# Designing a minibinder against an ABM domain-containing protein

The target is an ABM domain-containing protein with this sequence: MAFYSWIFNRLLYSWSIMMEIRIVASVQAKPEFINDVAAAVRQVVAPSRQEAGNLQYELHEELNKTGSFVFFERWKSQEAINEHEQTAHFRALVAQLEGKIDGMDIKLLQTIA

The starting binder is: SEEDKGLSKEEREKKLDKKLFLQVLKMLLEILEGMEEHGVVSKEKAKAIKKLFLDQFEENKDASREKLMEVQKKQIELLASEAIESMKKNQ

Structure prediction before any mutation:
Amino acid sequence: MAFYSWIFNRLLYSWSIMMEIRIVASVQAKPEFINDVAAAVRQVVAPSRQEAGNLQYELHEELNKTGSFVFFERWKSQEAINEHEQTAHFRALVAQLEGKIDGMDIKLLQTIA
Amino acid sequence: SEEDKGLSKEEREKKLDKKLFLQVLKMLLEILEGMEEHGVVSKEKAKAIKKLFLDQFEENKDASREKLMEVQKKQIELLASEAIESMKKNQ
């Protein structure tokens, strides 16, 4: 019995490696830093799209909510996301946002329908 | 890396796809080996499945990402089916 659980857990892990991951990330700029945050979030897009593990990287402004920016991302794997977080362009974004935002929300998603 | 110097984005994407495909293949072969050792599959069946997976890797290593994922989904389904059949026989 325990060995069958090992088989299925390992198969599930193998499946998860293959599955692309979608990210929805929201950033709310503080009012006094909207232009700074807008510039920072715009600058990360092109280099992120050049990463081999990136399938999609889009930046949006939320309608009717000033200073609200939303990323839609698709990544080939969790490892691709981990590598993204180690890039100079990602680390620069984090540094540029420090002290300038009221909040950030990040959702990692798998498509079910 | 130095191997990535001079590679186009498309070439780097294909290299990554192949690396992920190989990573999953190695894990599936480890699972298969354990299944044989614990009697979940016979030695004869384990050998046949291993040959199938290795042949599929060689045939598909340069295929599109979509094709690679399709192949690997079927490989995972095959091992799951063998485990389920073994559980039914032991109930």
């Amino acid at each position: 019995m325990a060995f069958y659980s090992w088989i299925f857990n390992r198969l599930l892990y193998s499946w998860s490696i293959m599955m692309e991951i979608r990210i929805v990330a929201s950033v709310q700029a503080k009012p006094e830093f909207i232009n700074d945050v807008a510039a920072a979030v715009r600058q990360v897009v092109a280099p992120s799209r050049q990463e081999a593990g990136n399938l999609q990287y889009e930046l949006h402004e939320e309608l009717n909510k000033t200073g609200s920016f939303v990323f839609f991302e698709r990544w080939k794997s969790q490892e691709a996301i981990n590598e993204h977080e180690q890039t100079a362009h990602f680390r620069a974004l984090v540094a540029q946002l420090e002290g300038k935002i009221d909040g950030m929300d990040i959702k990692l998603l798998q498509t079910i329908a | 890396s130095e191997e990535d110097k001079g590679l186009s984005k498309e070439e780097r994407e294909k290299k990554l796809d192949k690396k992920l495909f190989l990573q999953v293949l190695k894990m599936l072969l480890e699972i298969l080996e354990g299944m044989e050792e614990h009697g979940v599959v016979s030695k004869e069946k384990a050998k046949a499945i291993k040959k199938l997976f290795l042949d599929q890797f060689e045939e598909n290593k340069d295929a599109s990402r979509e094709k690679l994922m399709e192949v690997q989904k079927k490989q995972i389904e095959l091992l799951a089916s063998e485990a389920i059949e073994s559980m039914k026989k032991n109930q």

All structures and outcomes here are computed rather than measured, so real binding may differ.

## 1. Positions 20 and 27

The first mutant changes binder leucine 20 to histidine and methionine 27 to glutamate, and predicted affinity improves. Both positions lie on helix 1. Leu20 only grazes the target, whereas His20 rests against target Ile17 and Met18 and hydrogen bonds to Glu79. Glu27 gives up methionine's contacts with target Ser14 and Ile17, keeps Tyr13, and adds a salt bridge to Arg10. Either new polar pairing could explain the gain. This mutant becomes the running best.

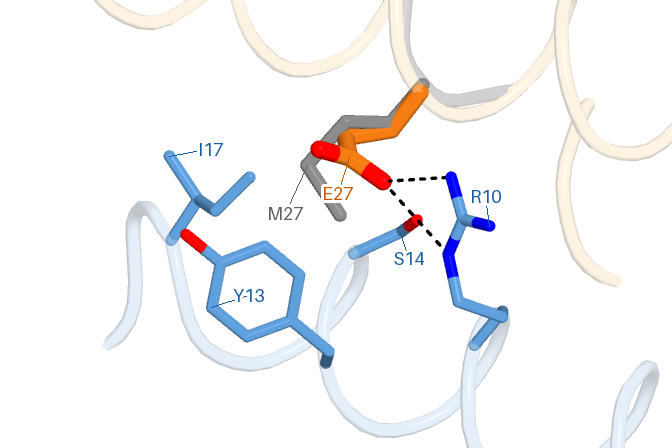
Methionine 27 to glutamate, with the old side chain gray, the new one orange, and target Arg10, Tyr13, Ser14 and Ile17 blue. In every panel, a dashed line is a polar contact in that particular model; the text counts only contacts that most of the models share.

## 2. Positions 69 and 79

After changing methionine 69 to glycine and leucine 79 to methionine, we expect about the same affinity as the running best. On helix 3, Gly69 has no side chain to reach target Met18, while Met79 touches target Leu11 just as leucine does. The lost packing seems dispensable, and neither substitution is kept.

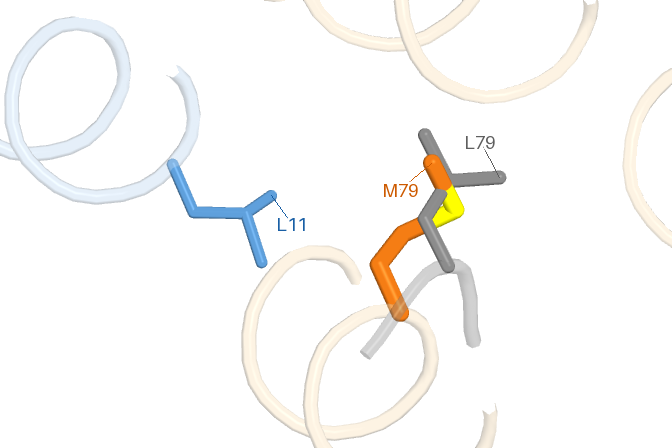
Leucine 79 to methionine, beside target Leu11.

## 3. Positions 17 and 20

With aspartate 17 changed to tyrosine and histidine 20 to methionine, the binder is predicted to underperform the running best. Tyr17 replaces a salt bridge to target Lys76 with a hydrogen bond and packing. Met20 touches target Met18 and Ser77 but lacks histidine's hydrogen bond to Glu79. Weaker pairing with either charged residue may be the cost, and both substitutions are dropped.

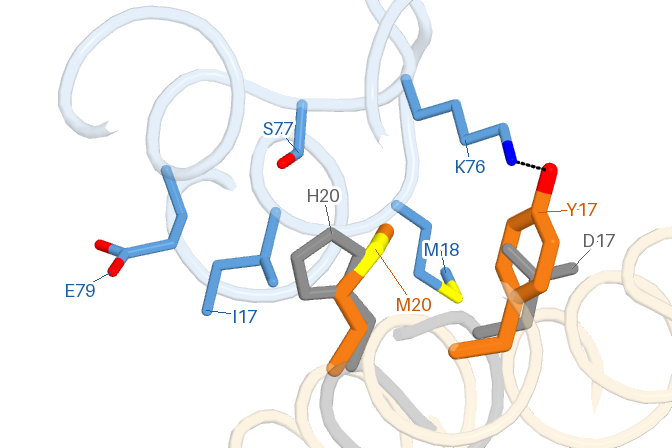
Histidine 20 to methionine and aspartate 17 to tyrosine, with target Ile17, Met18, Lys76, Ser77 and Glu79.

## 4. Positions 20 and 79

This mutant takes histidine 20 to serine and leucine 79 to glutamate, and predicted affinity falls sharply. The complex cannot be modelled reliably, so there are no new contacts to read. Serine may be too short to replace histidine, and glutamate would put a charge beside nonpolar target Leu11. The running best stands.

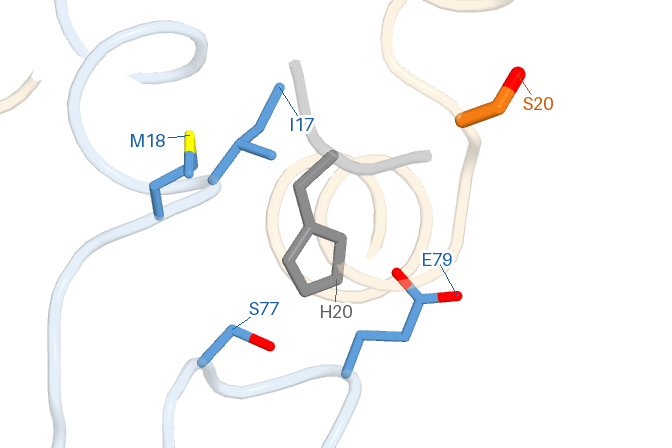
Histidine 20 to serine, overlaid on the running best's pose, near target Ile17, Met18, Ser77 and Glu79.

## 5. Positions 13 and 31

After changing glutamate 13 to arginine and isoleucine 31 to valine, we expect a loss of affinity. Arg13 keeps the contact with target Ala52 and makes hydrogen bonds involving Asn54 and Lys76, but brings a positive charge close to that lysine. The shorter Val31 still touches target Arg10 and loses Leu11. Repulsion, reduced packing or both may be responsible, and the mutant is set aside.

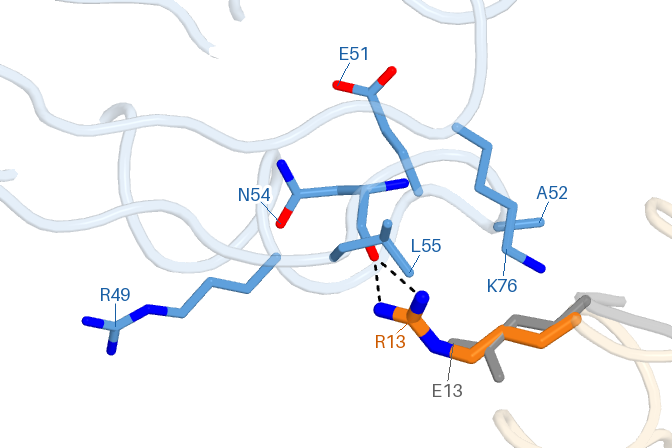
Glutamate 13 to arginine, near target Ala52, Asn54 and Lys76.

## 6. Positions 16 and 69

With leucine 16 changed to phenylalanine and methionine 69 to glutamine, the binder is predicted to outbind the running best. Leu16 reaches only target Ala52, while the broad ring of Phe16 also covers Gly53, Lys76 and Ala80. Small residues such as alanine and glycine plausibly leave room for a ring to settle. Gln69 exchanges packing against target Met18 for a hydrogen bond to its backbone. Either could contribute, and both carry forward.

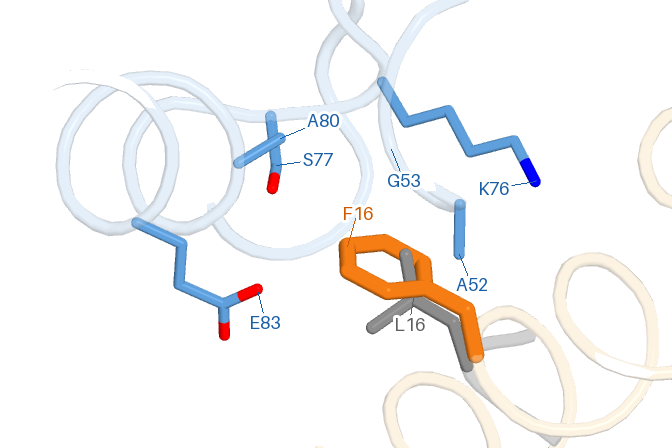
Leucine 16 to phenylalanine, among target Ala52, Gly53, Lys76 and Ala80.

## 7. Positions 20 and 79

Next come histidine 20 to aspartate and leucine 79 to phenylalanine, and predicted affinity improves. His20 contacts target Ile17 and Glu79; Asp20 instead lies against Met18 and hydrogen bonds to Ser77, whose hydroxyl suits a carboxylate. Phe79 offers target Leu11 a larger nonpolar surface than leucine does. Elsewhere, binder Phe16 gains contact with target Glu79 and Glu83, while a few hydrophobic contacts disappear. The credit cannot be divided, and both substitutions join the running best.

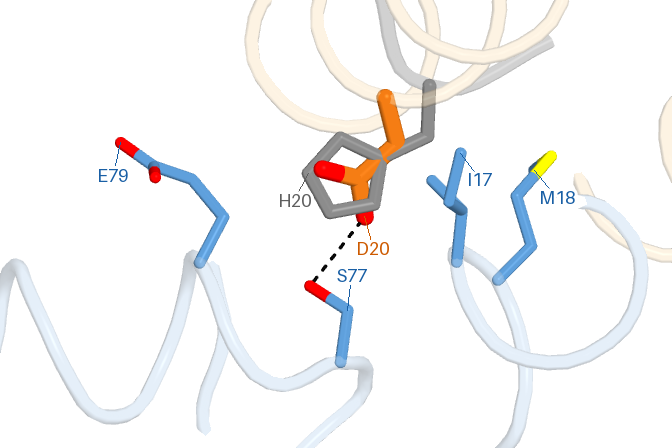
Histidine 20 to aspartate, with target Ile17, Met18, Ser77 and Glu79.

## 8. Positions 65 and 87

After changing arginine 65 to glutamate and methionine 87 to glutamate, we expect a large loss of affinity. Arg65, on helix 3, lies against target Met18 and Lys76 and hydrogen bonds to the backbone of each; Glu65 holds no lasting contact. Glu87 keeps target Tyr4 but loses Phe8. Both the missing hydrogen bonds and a charge beside aromatic rings could hurt. Neither substitution is kept.

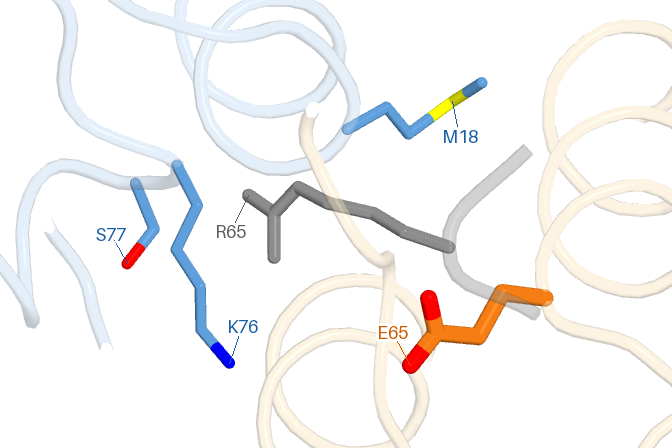
Arginine 65 to glutamate, near target Met18, Lys76 and Ser77.

## 9. Positions 76 and 90

With isoleucine 76 changed to methionine and asparagine 90 to arginine, the binder is predicted to match the running best. Met76 loses target Ser14 but retains Leu11 and Trp15, and Arg90 preserves the hydrogen bond to target Tyr4. Each seems to do much the same job as its predecessor, and the running best is unchanged.

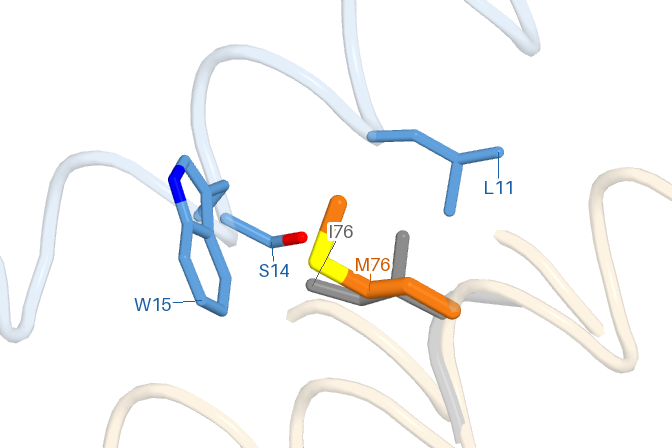
Isoleucine 76 to methionine, with target Leu11, Ser14 and Trp15.

## 10. Positions 69 and 90

Here the substitutions are glutamine 69 to methionine and asparagine 90 to aspartate, and predicted affinity holds level. Met69 touches target Met18 without the backbone hydrogen bond, and Asp90 still bonds to target Tyr4. Neither is adopted. Because restoring methionine has no apparent cost, Phe16 looks the likelier source of the gain in mutant 6.

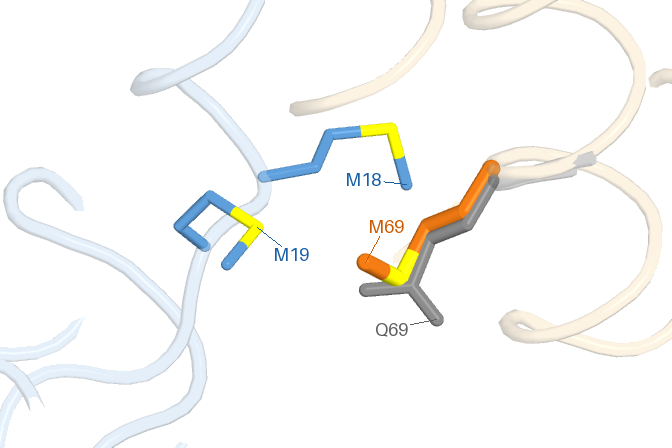
Glutamine 69 to methionine, beside target Met18 and Met19.

## 11. Positions 16 and 65

After changing phenylalanine 16 to histidine and arginine 65 to tyrosine, we expect weaker binding. Of the target patch under Phe16, the smaller, more polar His16 retains only Ala52. Tyr65 keeps the backbone hydrogen bonds to target Met18 and Lys76 and also touches Leu55. Lost ring packing is a plausible cause, though binder Asp20 also loses its bond to target Ser77. The mutant is dropped.

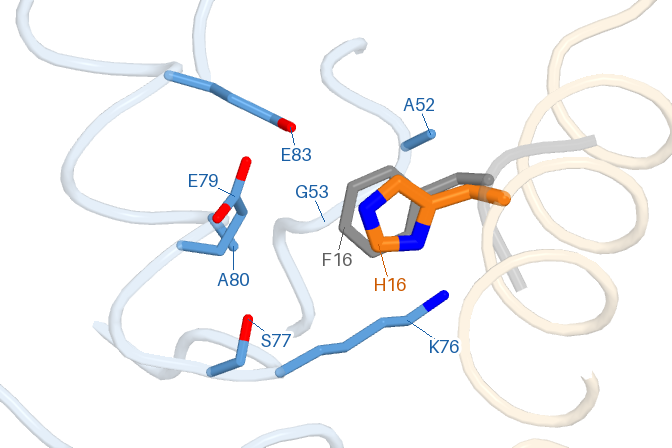
Phenylalanine 16 to histidine, among target Ala52, Gly53, Lys76, Glu79, Ala80 and Glu83.

## 12. Positions 12 and 87

With arginine 12 changed to leucine and methionine 87 to leucine, the binder is modelled as roughly equal to the running best. Leu12 forfeits a hydrogen bond to the backbone of target Gln50 and only brushes Ala52. Leu87 stays on target Tyr4 while trading Phe8 for Met1. These ends of the interface appear tolerant, but neither substitution carries forward.

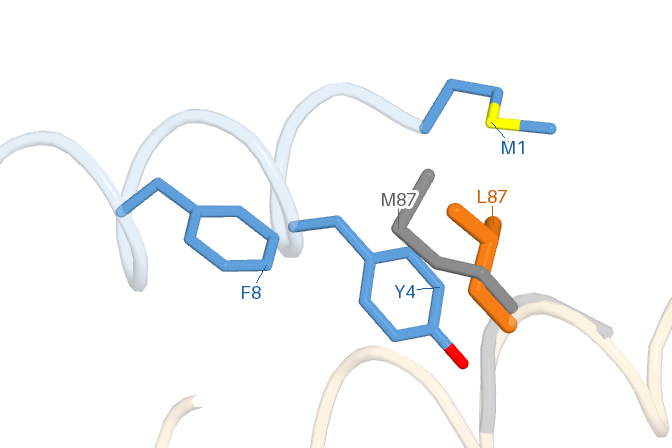
Methionine 87 to leucine, with target Met1, Tyr4 and Phe8.

## 13. Positions 23 and 87

This mutant takes glutamine 23 to phenylalanine and methionine 87 to tryptophan, and predicted affinity is maintained. Phe23 keeps target Ile17 and replaces a hydrogen bond to Tyr13 with packing. Trp87 meets target Met1 and Tyr4 and leaves Phe8. The larger rings seem merely to exchange one contact for another, and the running best stands.

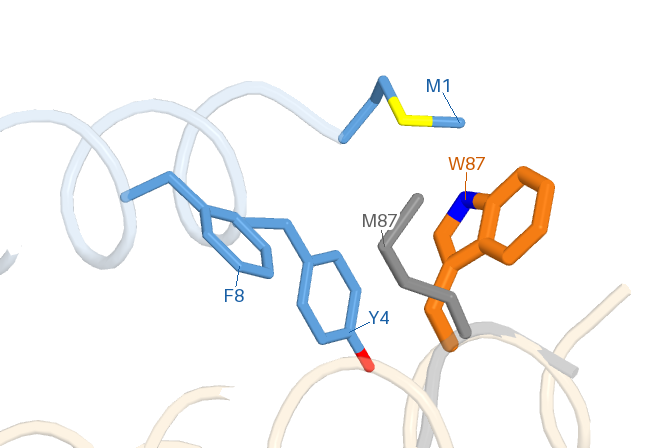
Methionine 87 to tryptophan, with target Met1, Tyr4 and Phe8.

## 14. Positions 76 and 90

After changing isoleucine 76 to phenylalanine and asparagine 90 to leucine, we expect affinity on a par with the running best. Phe76 holds target Leu11 and Trp15 while losing Ser14, which suggests that several nonpolar shapes fit here. Leu90 leans against target Tyr4 in place of asparagine's hydrogen bond. Neither is retained.

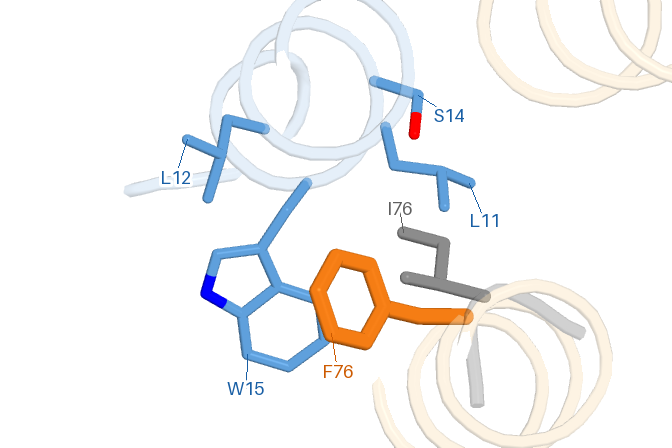
Isoleucine 76 to phenylalanine, with target Leu11, Leu12, Ser14 and Trp15.

## 15. Positions 31 and 65

With isoleucine 31 changed to phenylalanine and arginine 65 to alanine, the binder is predicted to fall far below the running best. No trustworthy bound arrangement emerges, so any explanation is tentative. Alanine cannot supply arginine's hydrogen bonds, and phenylalanine may crowd the spot where Ile31 meets target Arg10. Both are discarded.

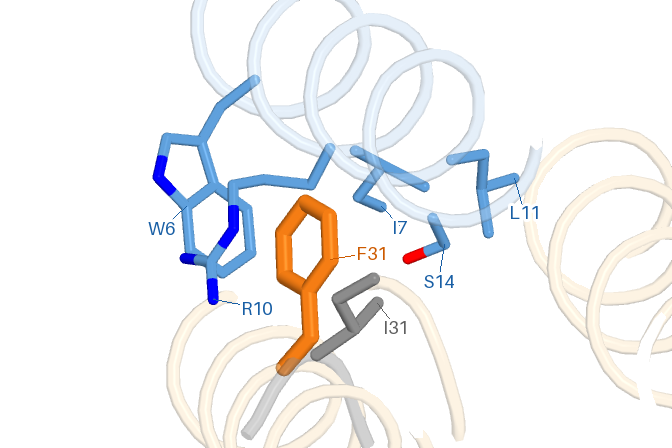
Isoleucine 31 to phenylalanine, overlaid on the running best's pose, near target Trp6, Ile7, Arg10 and Leu11.

## 16. Positions 68 and 90

Next come leucine 68 to histidine and asparagine 90 to glycine, and predicted affinity stays about the same. His68 touches target Met18 as leucine does. Gly90 loses hold of target Tyr4, suggesting that this hydrogen bond near the binder's end contributes little. The running best is unchanged.

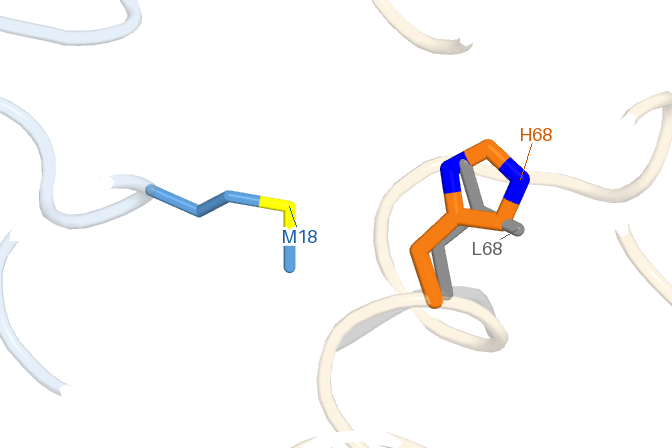
Leucine 68 to histidine, beside target Met18.

## 17. Positions 17 and 65

After changing aspartate 17 to asparagine and arginine 65 to glutamate, we expect much weaker binding. Asn17 reduces the salt bridge with target Lys76 to a hydrogen bond. Glu65 forms its own salt bridge to that lysine, but loses arginine's packing and backbone hydrogen bonds at target Met18 and Lys76. The new charge pair apparently cannot repay these losses, and the mutant is dropped.

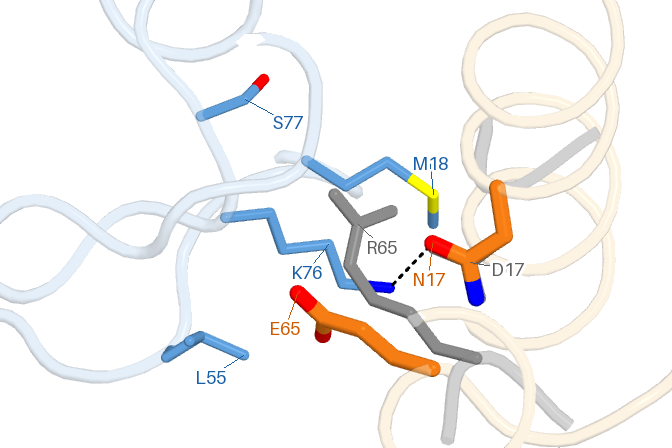
Arginine 65 to glutamate and aspartate 17 to asparagine, with target Met18, Leu55, Lys76 and Ser77.

## 18. Positions 68 and 86

With leucine 68 changed to methionine and serine 86 to alanine, the binder is predicted to match the running best. Met68 maintains contact with target Met18. Ala86 still touches target Tyr4 but lacks serine's hydrogen bonds, another hint that bonding to this tyrosine matters little. Neither is kept.

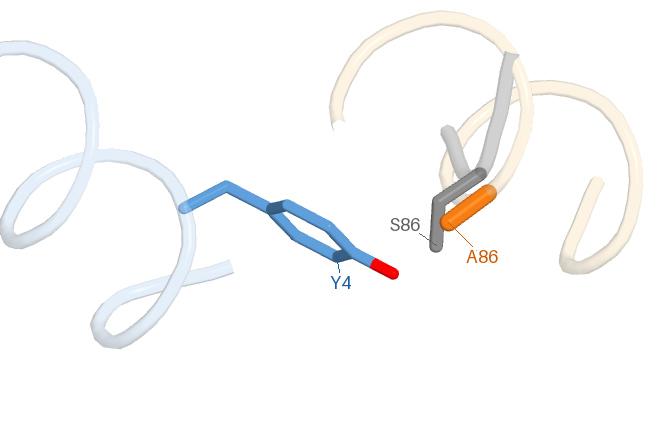
Serine 86 to alanine, beside target Tyr4.

## 19. Positions 73 and 87

Here the substitutions are lysine 73 to leucine and methionine 87 to phenylalanine, and predicted affinity holds level. Leu73 rests against target Trp15, probably standing in for the hydrocarbon part of lysine. Phe87 keeps target Tyr4 and swaps Phe8 for Met1. The running best stands.

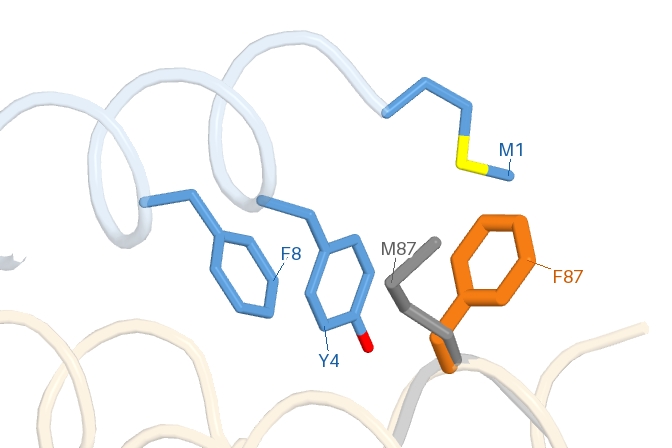
Methionine 87 to phenylalanine, with target Met1, Tyr4 and Phe8.

## The overall design and what the target favors

The overall best is mutant 7, which is predicted to bind far better than the starting design. It carries leucine 16 to phenylalanine, leucine 20 to aspartate, methionine 27 to glutamate, methionine 69 to glutamine and leucine 79 to phenylalanine.

Its sequence is: SEEDKGLSKEEREKKFDKKDFLQVLKELLEILEGMEEHGVVSKEKAKAIKKLFLDQFEENKDASREKLQEVQKKQIELFASEAIESMKKNQ

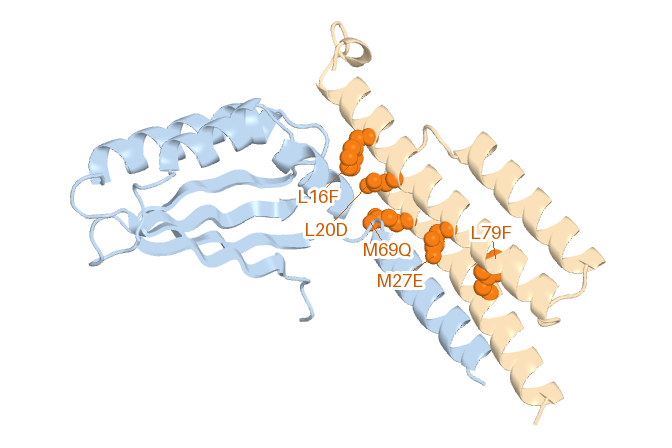
The final complex, with the target pale blue, the binder pale orange, and side chains that differ from the start as orange spheres.

Because substitutions come in pairs, preferences at single positions are inferences. On binder helix 1, the predictions favor phenylalanine at 16, spread over the target patch around Ala52, Gly53 and Ala80. They also favor acidic side chains with specific partners: Asp17 with target Lys76, Asp20 with target Ser77, and Glu27 with target Arg10. Isoleucine is the safest choice at 31.

On helix 3, the predictions favor keeping Arg65, which both packs against target Met18 and Lys76 and bonds to their backbone. Every mutant that replaces it fares worse. Sizeable nonpolar side chains suit binder position 76, against target Leu11 and Trp15, and position 79, against Leu11. Binder position 87 accepts several hydrophobic residues beside target Tyr4, while 12, 23, 68, 69, 73, 86 and 90 tolerate the alternatives tried.

The predictions argue against glutamate at 65, even when it pairs with target Lys76, and against glutamate at the nonpolar contacts of 79 and 87. Histidine at 16, serine or methionine at 20, a positive charge at 13 and loss of the negative charge at 17 also appear only in mutants predicted to bind more weakly.